Scientist: What is the target, and where does the binder sit on it?

Colleague: It is cytochrome c-556 from Rhodopseudomonas palustris. The site is mostly helical, with methionines and a tyrosine among many lysines and arginines. Every statement about binding here comes from a predicted assessment of the interface, so structures and outcomes alike are computed, not measured.

Scientist: The target sequence is: QQDLVDKTQKLMKDNGRNMMVLGAIAKGEKPYDQAAVDAALKQFDETAKDLPKLFPDSVKGLKPFDSKYSSSPKIWAERAKFDTEIADFAKAVDGAKGKIKDVDTLKAAMQPIGKACGNCHENFRDKEG

The starting design, a 70-residue minibinder with three helices, is: MTREELEEAAKEVMKDFFGDIGEALKNDDGKTDEQVDAIFEEEADAFLEVNYDDVKNALSIEDVLAVFFA

In silico complex, binder last:
Amino acid sequence: QQDLVDKTQKLMKDNGRNMMVLGAIAKGEKPYDQAAVDAALKQFDETAKDLPKLFPDSVKGLKPFDSKYSSSPKIWAERAKFDTEIADFAKAVDGAKGKIKDVDTLKAAMQPIGKACGNCHENFRDKEG
Amino acid sequence: MTREELEEAAKEVMKDFFGDIGEALKNDDGKTDEQVDAIFEEEADAFLEVNYDDVKNALSIEDVLAVFFA
Repeated sequence: QQDLVDKTQKLMKDNGRNMMVLGAIAKGEKPYDQAAVDAALKQFDETAKDLPKLFPDSVKGLKPFDSKYSSSPKIWAERAKFDTEIADFAKAVDGAKGKIKDVDTLKAAMQPIGKACGNCHENFRDKEG
Repeated sequence: MTREELEEAAKEVMKDFFGDIGEALKNDDGKTDEQVDAIFEEEADAFLEVNYDDVKNALSIEDVLAVFFA
């Protein structure tokens, strides 16, 4: 069961790095790179599909060893809301597939994707410390 | 850079790169300026928490970004 906690942390680390890559491209710090965009969307799609499976009841209460961030017990108390926020993220990612071709379309697609990240973390991630 | 300097720099980068997302949170989801600032602060801190070992020797935020694009 600790393996599911570790997998969640890896997905979030990979998502964060890919978001920074996209942010740099959207801001003009890096040239537009279709391969980087496609890799980020693939990572986000994998997250959307895997994340609901990482929170069975057996994981409730487990903490990562080396992070002050952990999943909130609200995931299990408000499971329908948690699942809905993941579905909204998946919809944002699906809506972006095949539509990002330049900086302007990238910026447009990043708004719903980024909002989903922030909303879910605001509701379902706890900070210790 | 110290951990505190990296954290502040990361928050500033988050606000710079993702400002349109912050505006969308306010315009579409009804967040206040304070709520958006808190979201970016926590996202910057969480990002550094999981990436600190990769970036701890950086002298600037540009060095941090170079680690992720290498």

What happens when the binder's Asp16, in helix 1, goes to Tyr?

Colleague: The mutant is expected to bind about as well as the start, which remains the working design. Aspartate forms a salt bridge with target Lys27. Tyrosine gives that up but lies against Lys27 and Glu29, hydrogen bonding to the latter, apparently an even trade.

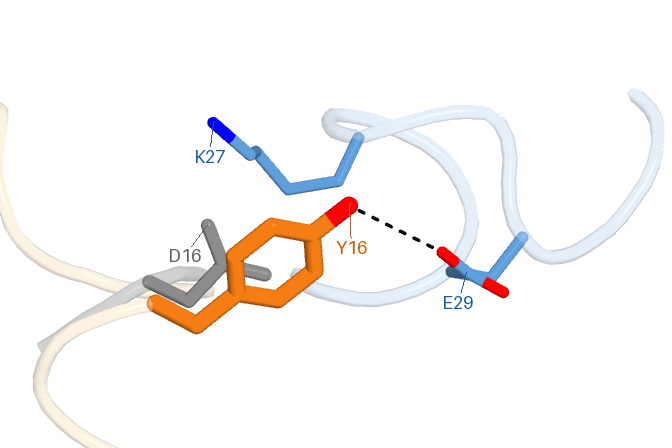
Asp16 to Tyr beside target Lys27 and Glu29, with the old side chain gray, the new one orange and target residues blue. Only one of the repeated predictions is pictured each time, with dashes for its possible hydrogen bonds; some don't hold up in repeat predictions, and the text doesn't count them.

Scientist: And Phe69 to Trp, in helix 3?

Colleague: Predicted binding hardly moves, so Phe69 stays. Phenylalanine touches target Val21, Ala24 and Lys30, while tryptophan keeps only Ala24 and Lys30. A larger ring need not reach more of the target.

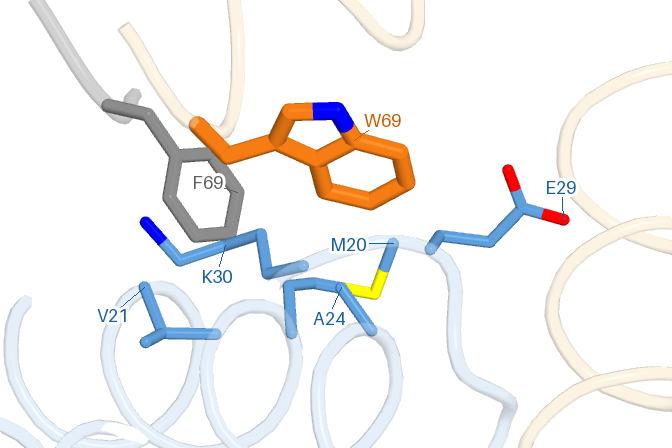
Phe69 to Trp near target Val21, Ala24 and Lys30.

Scientist: What about Glu49 to Ser with Val50 to Asp, in helix 2?

Colleague: No real change in binding is expected, and neither is kept. Serine loses glutamate's contact with target Ser67 and only grazes Lys68. Aspartate rests against target Lys13, as valine does, and adds a backbone hydrogen bond, so the effects may offset each other.

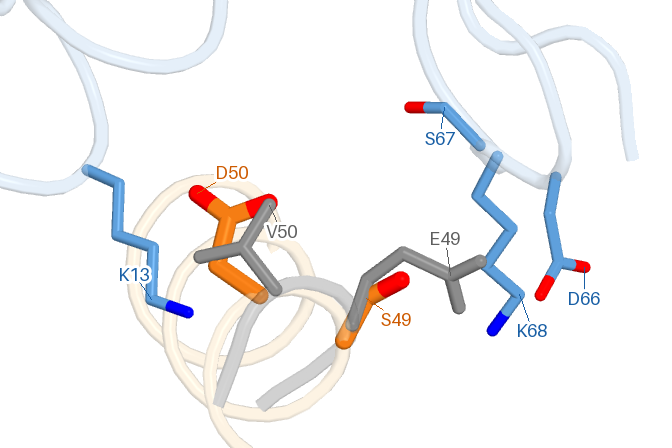
Glu49 to Ser and Val50 to Asp near target Lys13, Ser67 and Lys68.

Scientist: How does Ala46 to Asn fare, in the same helix?

Colleague: It is expected to be a comparable binder, so alanine stays. Asparagine keeps the contact with target Tyr69 and reaches Arg125, but salt bridges elsewhere, to target Lys13 and Lys115, disappear.

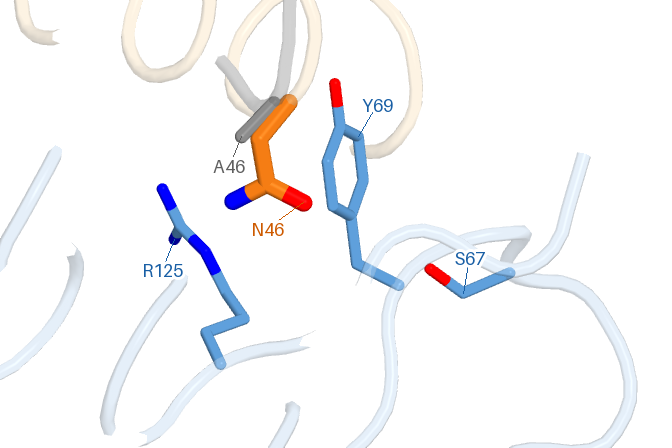
Ala46 to Asn near target Ser67, Tyr69 and Arg125.

Scientist: Further along helix 2, what does Asp54 to Glu do?

Colleague: It leaves predicted binding about level and is not adopted. Either acid pairs with target Lys13 and Arg17, whose long, flexible side chains can probably accommodate the extra length.

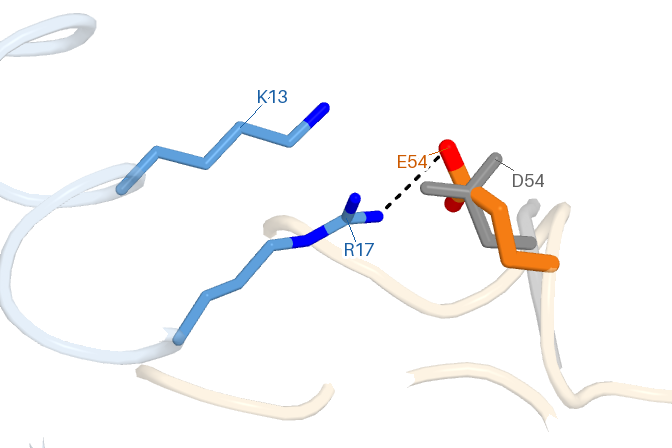
Asp54 to Glu beside target Lys13 and Arg17.

Scientist: Suppose Asp45 goes to Val, in helix 2, and Phe69 to Ile?

Colleague: Expected binding is again similar, and the working design stands. Valine touches target Lys68 and Tyr69 but lacks aspartate's salt bridges to Lys68 and Lys127 and its hydrogen bond to Tyr69. The binder's Glu7 and Glu41 take over those lysines, perhaps compensating. Isoleucine loses target Val21 and gains a backbone hydrogen bond to Lys30.

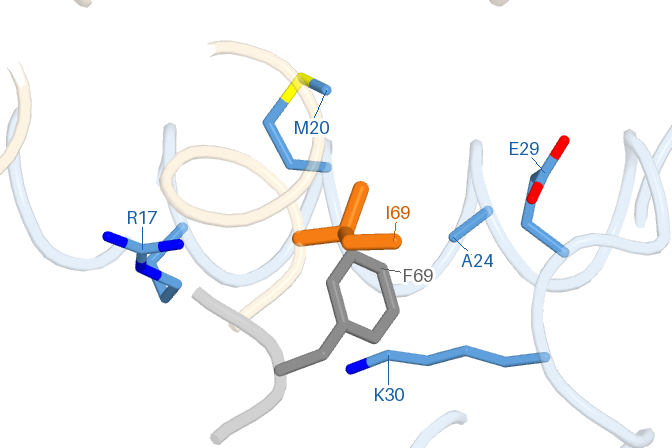
Phe69 to Ile near target Ala24 and Lys30, with the old binder laid onto the new pose.

Scientist: Back in helix 1, what about Ile21 to Asn?

Colleague: This mutant is expected to be neither stronger nor weaker, so Ile21 stays. Isoleucine lies against target Met110, Gly114 and Lys115, whereas asparagine only brushes Gln111. Nearby binder residues gain backbone hydrogen bonds to target Gln111, which may cover the loss.

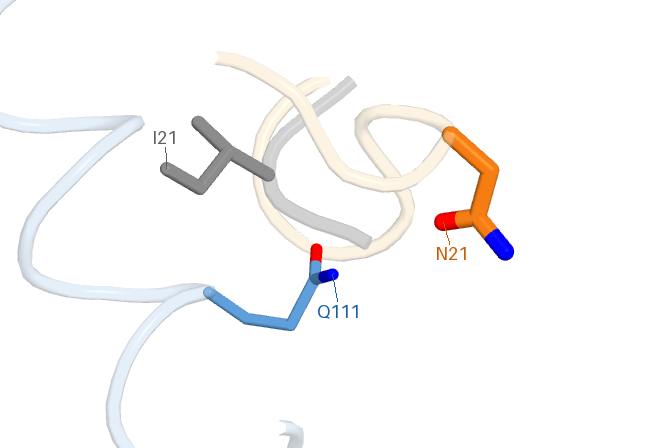
Ile21 to Asn near target Gln111, with the old binder laid onto the new pose.

Scientist: And Glu42 to Leu, in helix 2?

Colleague: The binding prediction is much the same, and leucine is not kept. Glutamate touches target Tyr69 and pairs with Arg125. Leucine instead meets target Glu122 and makes a backbone hydrogen bond to Arg125. New packing by the binder's Ile39 may balance the lost charge pairing.

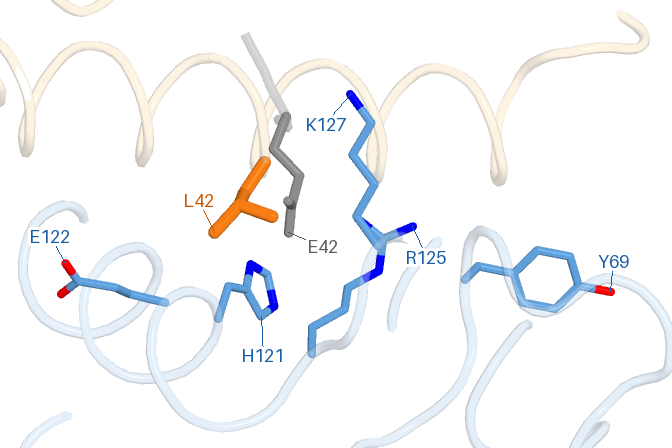
Glu42 to Leu near target Tyr69, Glu122 and Arg125.

Scientist: What comes of Asp20 to Ile, in helix 1?

Colleague: It is expected to be a slightly stronger binder and becomes the working design. Aspartate scarcely reaches target Lys107 and Gln111. Isoleucine settles against Lys107 and Met110, with a backbone hydrogen bond to Gln111. A hydrophobic side chain plausibly suits methionine and the lysine's hydrocarbon stem, though hydrogen bonds to target Asn119 are lost elsewhere.

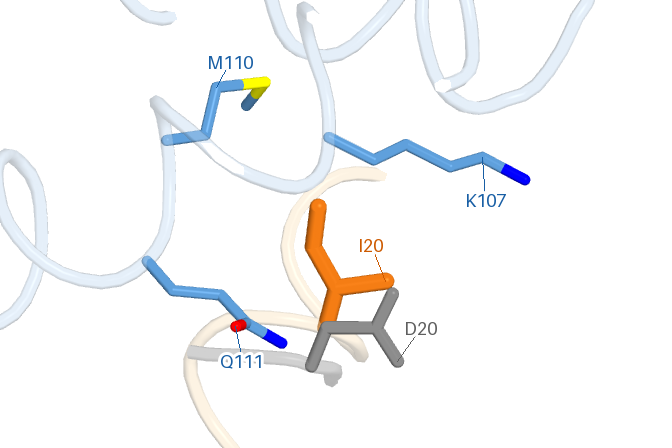
Asp20 to Ile beside target Lys107, Met110 and Gln111.

Scientist: From there, what about Ile20 to Val with Val50 to Asp?

Colleague: Together they make little predicted difference to binding, so Ile20 and Val50 remain. The shorter valine loses target Met110 but keeps Lys107 and the backbone bond to Gln111. Aspartate at 50 still lies against target Lys13, without forming a salt bridge.

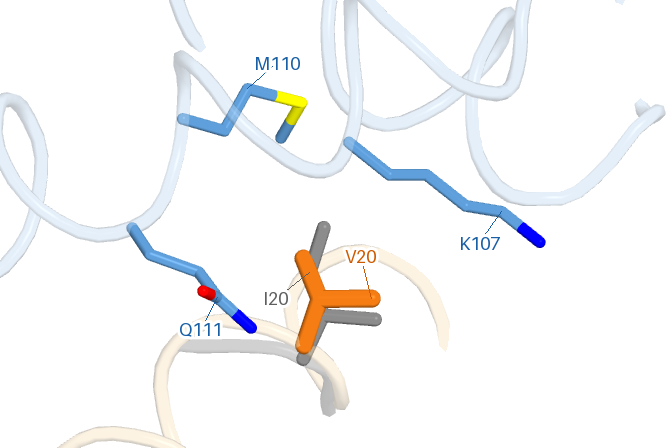
Ile20 to Val beside target Lys107, Met110 and Gln111.

Scientist: And Val13 to Met in helix 1, with Phe47 to Met in helix 2?

Colleague: An equivalent binder is expected, and neither substitution is carried forward. Position 13 touches target Met20 either way. Methionine at 47 also keeps Met20 but loses the ring's contacts with target Gly16 and Arg17. The contacts don't clearly explain why that is tolerated.

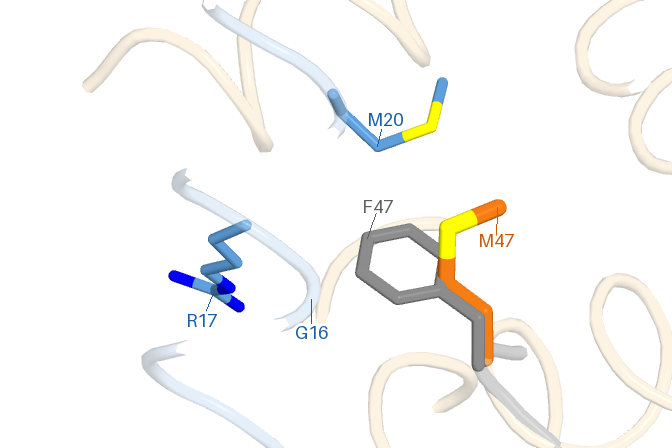
Phe47 to Met near target Gly16, Arg17 and Met20.

Scientist: What does Ala46 to Trp do?

Colleague: This mutant is expected to be a stronger binder, and it takes over as the working design. Alanine touches only target Tyr69, while tryptophan spans Met12, Tyr69 and Arg125. Its broad ring probably suits these partners, since aromatics pack well with methionine, tyrosine and arginine. The binder's Glu49 also gains hydrogen bonds to target Ser67 and the Lys68 backbone.

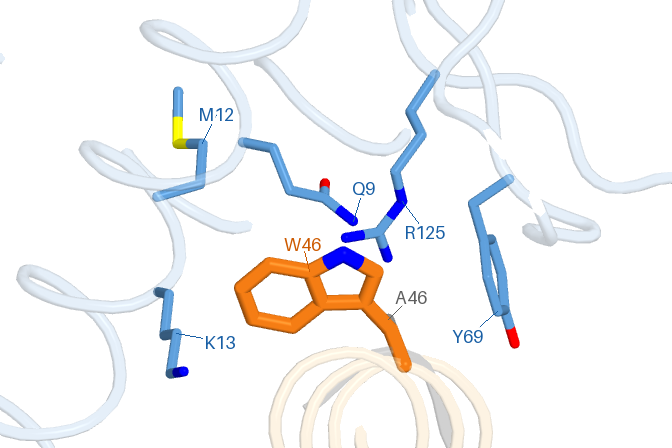
Ala46 to Trp among target Met12, Tyr69 and Arg125.

Scientist: How about Glu49 to Asp?

Colleague: A weaker binder is expected, so glutamate stays. Aspartate retains the contacts with target Ser67 and Tyr69 but loses the hydrogen bond to the Lys68 backbone. The charge is unchanged, which suggests that reach matters here.

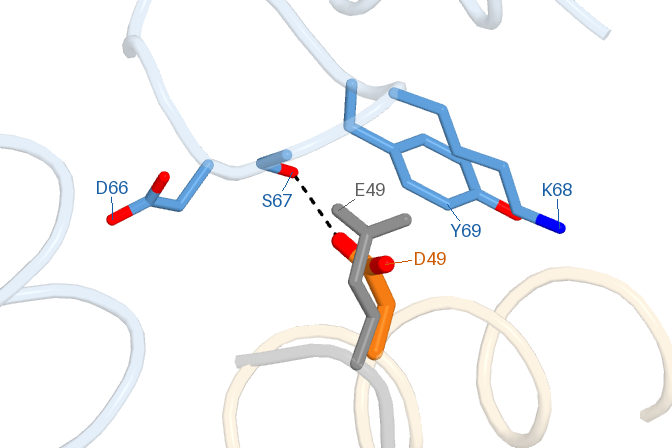
Glu49 to Asp beside target Ser67, Lys68 and Tyr69.

Scientist: What if Glu42 goes to Asp and Trp46 goes back to Ala?

Colleague: The pair is expected to give a slightly stronger binder, and both enter the working design. Position 42 leaves target Tyr69 and Arg125 for a salt bridge with Lys127, while alanine keeps only Tyr69. This design differs from the earlier Ile20 working design by Asp42 alone and ranks above it, so aspartate appears helpful alongside Ala46. That doesn't show that removing tryptophan helps.

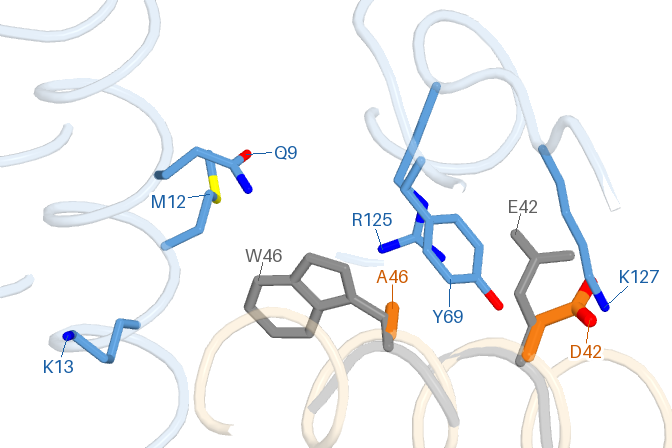
Glu42 to Asp and Trp46 to Ala near target Met12, Tyr69, Arg125 and Lys127.

Scientist: On that background, what about Glu49 to Ser by itself?

Colleague: It is expected to be a weaker binder and is set aside. Glutamate now rests against target Lys68 and Tyr69, which serine hardly reaches. As with aspartate, the shorter side chain seems to engage this stretch less well.

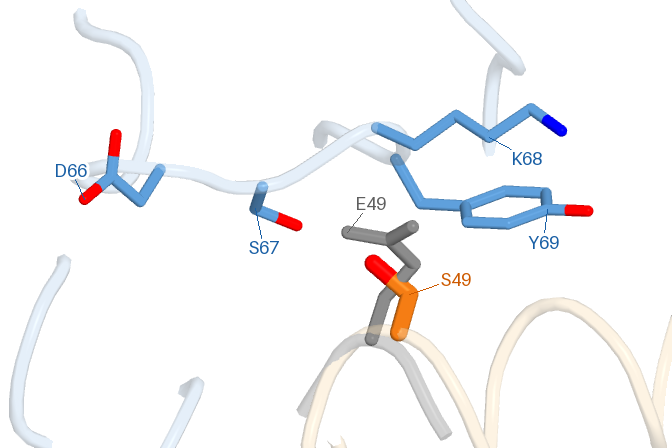
Glu49 to Ser beside target Ser67, Lys68 and Tyr69.

Scientist: And Glu49 to Ser together with Val50 to Asp, in this design?

Colleague: Here the expectation is a weaker binder, so neither is kept. Serine again makes only glancing contact, and aspartate keeps target Lys13 but loses valine's contact with Gln9. Serine alone gives a similar predicted drop, so aspartate need not be responsible. The same pair is neutral in the starting design, which shows how an outcome can depend on the surrounding sequence.

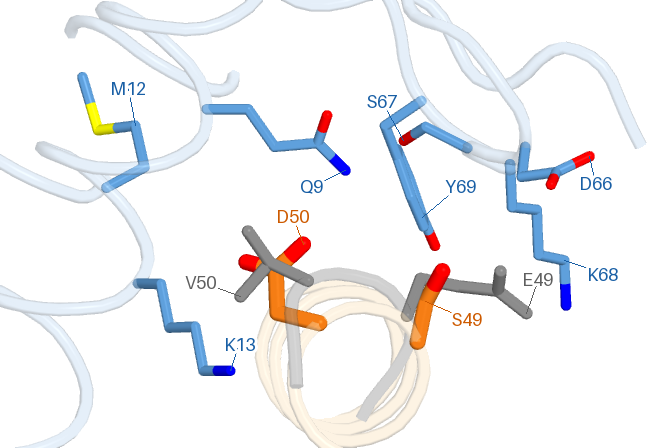
Glu49 to Ser and Val50 to Asp near target Gln9, Lys13, Lys68 and Tyr69.

Scientist: What happens with Val13 to Ile and Ile21 to Leu?

Colleague: That mutant is expected to be a far weaker binder, and the working design stands. Position 13 loses its steady contact with target Met20. Position 21 moves from target Gly114 to Met19, Leu22, Gly23 and Met110. The new shapes may seat helix 1 differently, though neither substitution can be singled out. Touching more residues is no guarantee of a better fit.

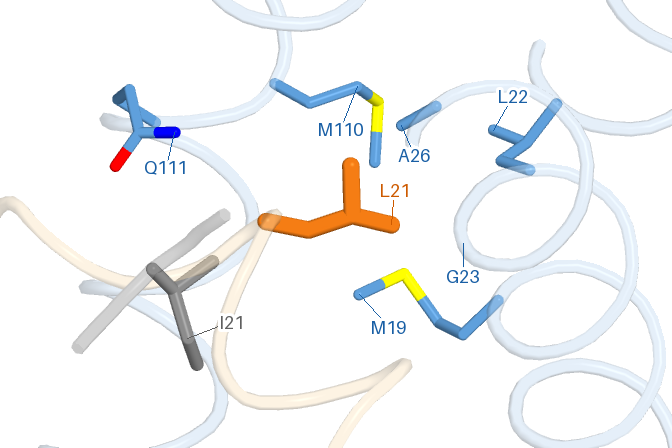
Ile21 to Leu near target Met19, Leu22, Gly23 and Met110, with the old binder laid onto the new pose.

Scientist: How about Asp29 to Trp, at the end of helix 1, with Phe47 to Ile?

Colleague: A much weaker binder is expected, and both are dropped. Tryptophan leans on target Lys115, which aspartate only skims. Isoleucine keeps target Met20 but loses Gly16 and Arg17. Methionine at 47 loses those same contacts in a neutral mutant, so that loss alone doesn't explain the result.

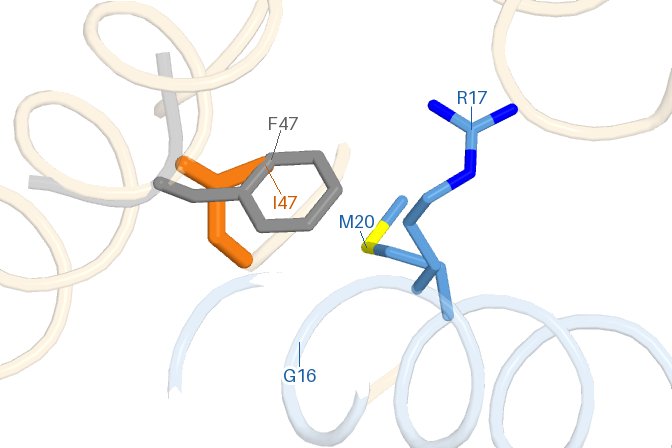
Phe47 to Ile near target Gly16, Arg17 and Met20.

Scientist: And Val50 to Gln, with Phe68 to Lys in helix 3?

Colleague: These are expected to make a far weaker binder, so neither is adopted. Glutamine keeps target Lys13 but loses Gln9. Phe68 only brushes target Arg17 and Met20, whereas lysine touches Met20 and its backbone hydrogen bonds to that of Val21. A positive charge near target Arg17, or poorer packing within the binder, could be costly, but the pair leaves the cause open.

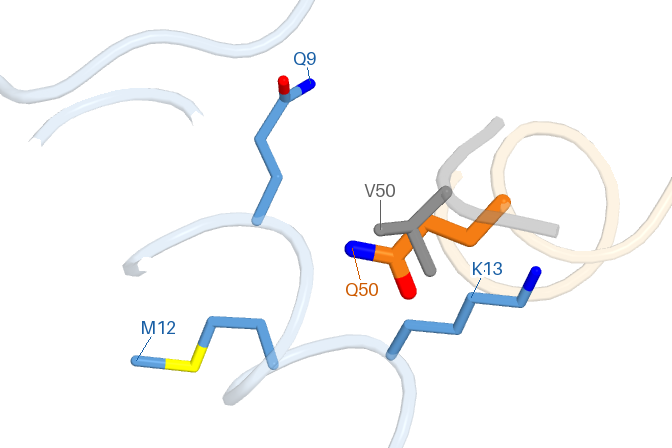
Val50 to Gln near target Gln9, Met12 and Lys13.

Scientist: Which design ranks highest overall?

Colleague: The one carrying Asp20 to Ile and Glu42 to Asp. It is expected to be a far stronger binder than the start, with moderate confidence in its predicted interface. Its sequence is: MTREELEEAAKEVMKDFFGIIGEALKNDDGKTDEQVDAIFEDEADAFLEVNYDDVKNALSIEDVLAVFFA

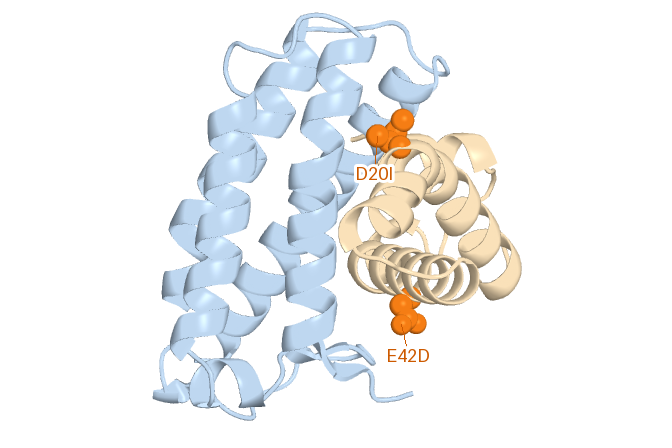
The final complex, with the target pale blue, the binder pale orange and the binder's substituted Ile20 and Asp42 as orange spheres.

Scientist: So what does this target want from a binder?

Colleague: The predictions favor a hydrophobic center bordered by acids. In the center, the binder's Val13, Met14, Phe17, Phe47 and Phe69 gather around target Met20, and a hydrophobic residue at binder position 20 reaches target Lys107 and Met110. Around them, the binder's Asp28, Asp42, Glu43 and Asp45 pair with target Lys115, Lys127, Arg125 and Lys68 respectively, and binder Asp54 pairs with target Lys13 and Arg17.

On helix 2, they favor either the short acid at 42 with alanine at 46, or, slightly less, glutamate at 42 with tryptophan at 46. In both settings, position 49 does best with glutamate's full reach toward target Lys68 and Tyr69.

They disfavor shortening that glutamate, and weigh heavily against Ile13 with Leu21, Trp29 with Ile47, and Gln50 with Lys68 in the binder. Those warnings apply to the pairs, each of which alters at least one hydrophobic side chain, so even a conservative-looking swap at these positions calls for caution.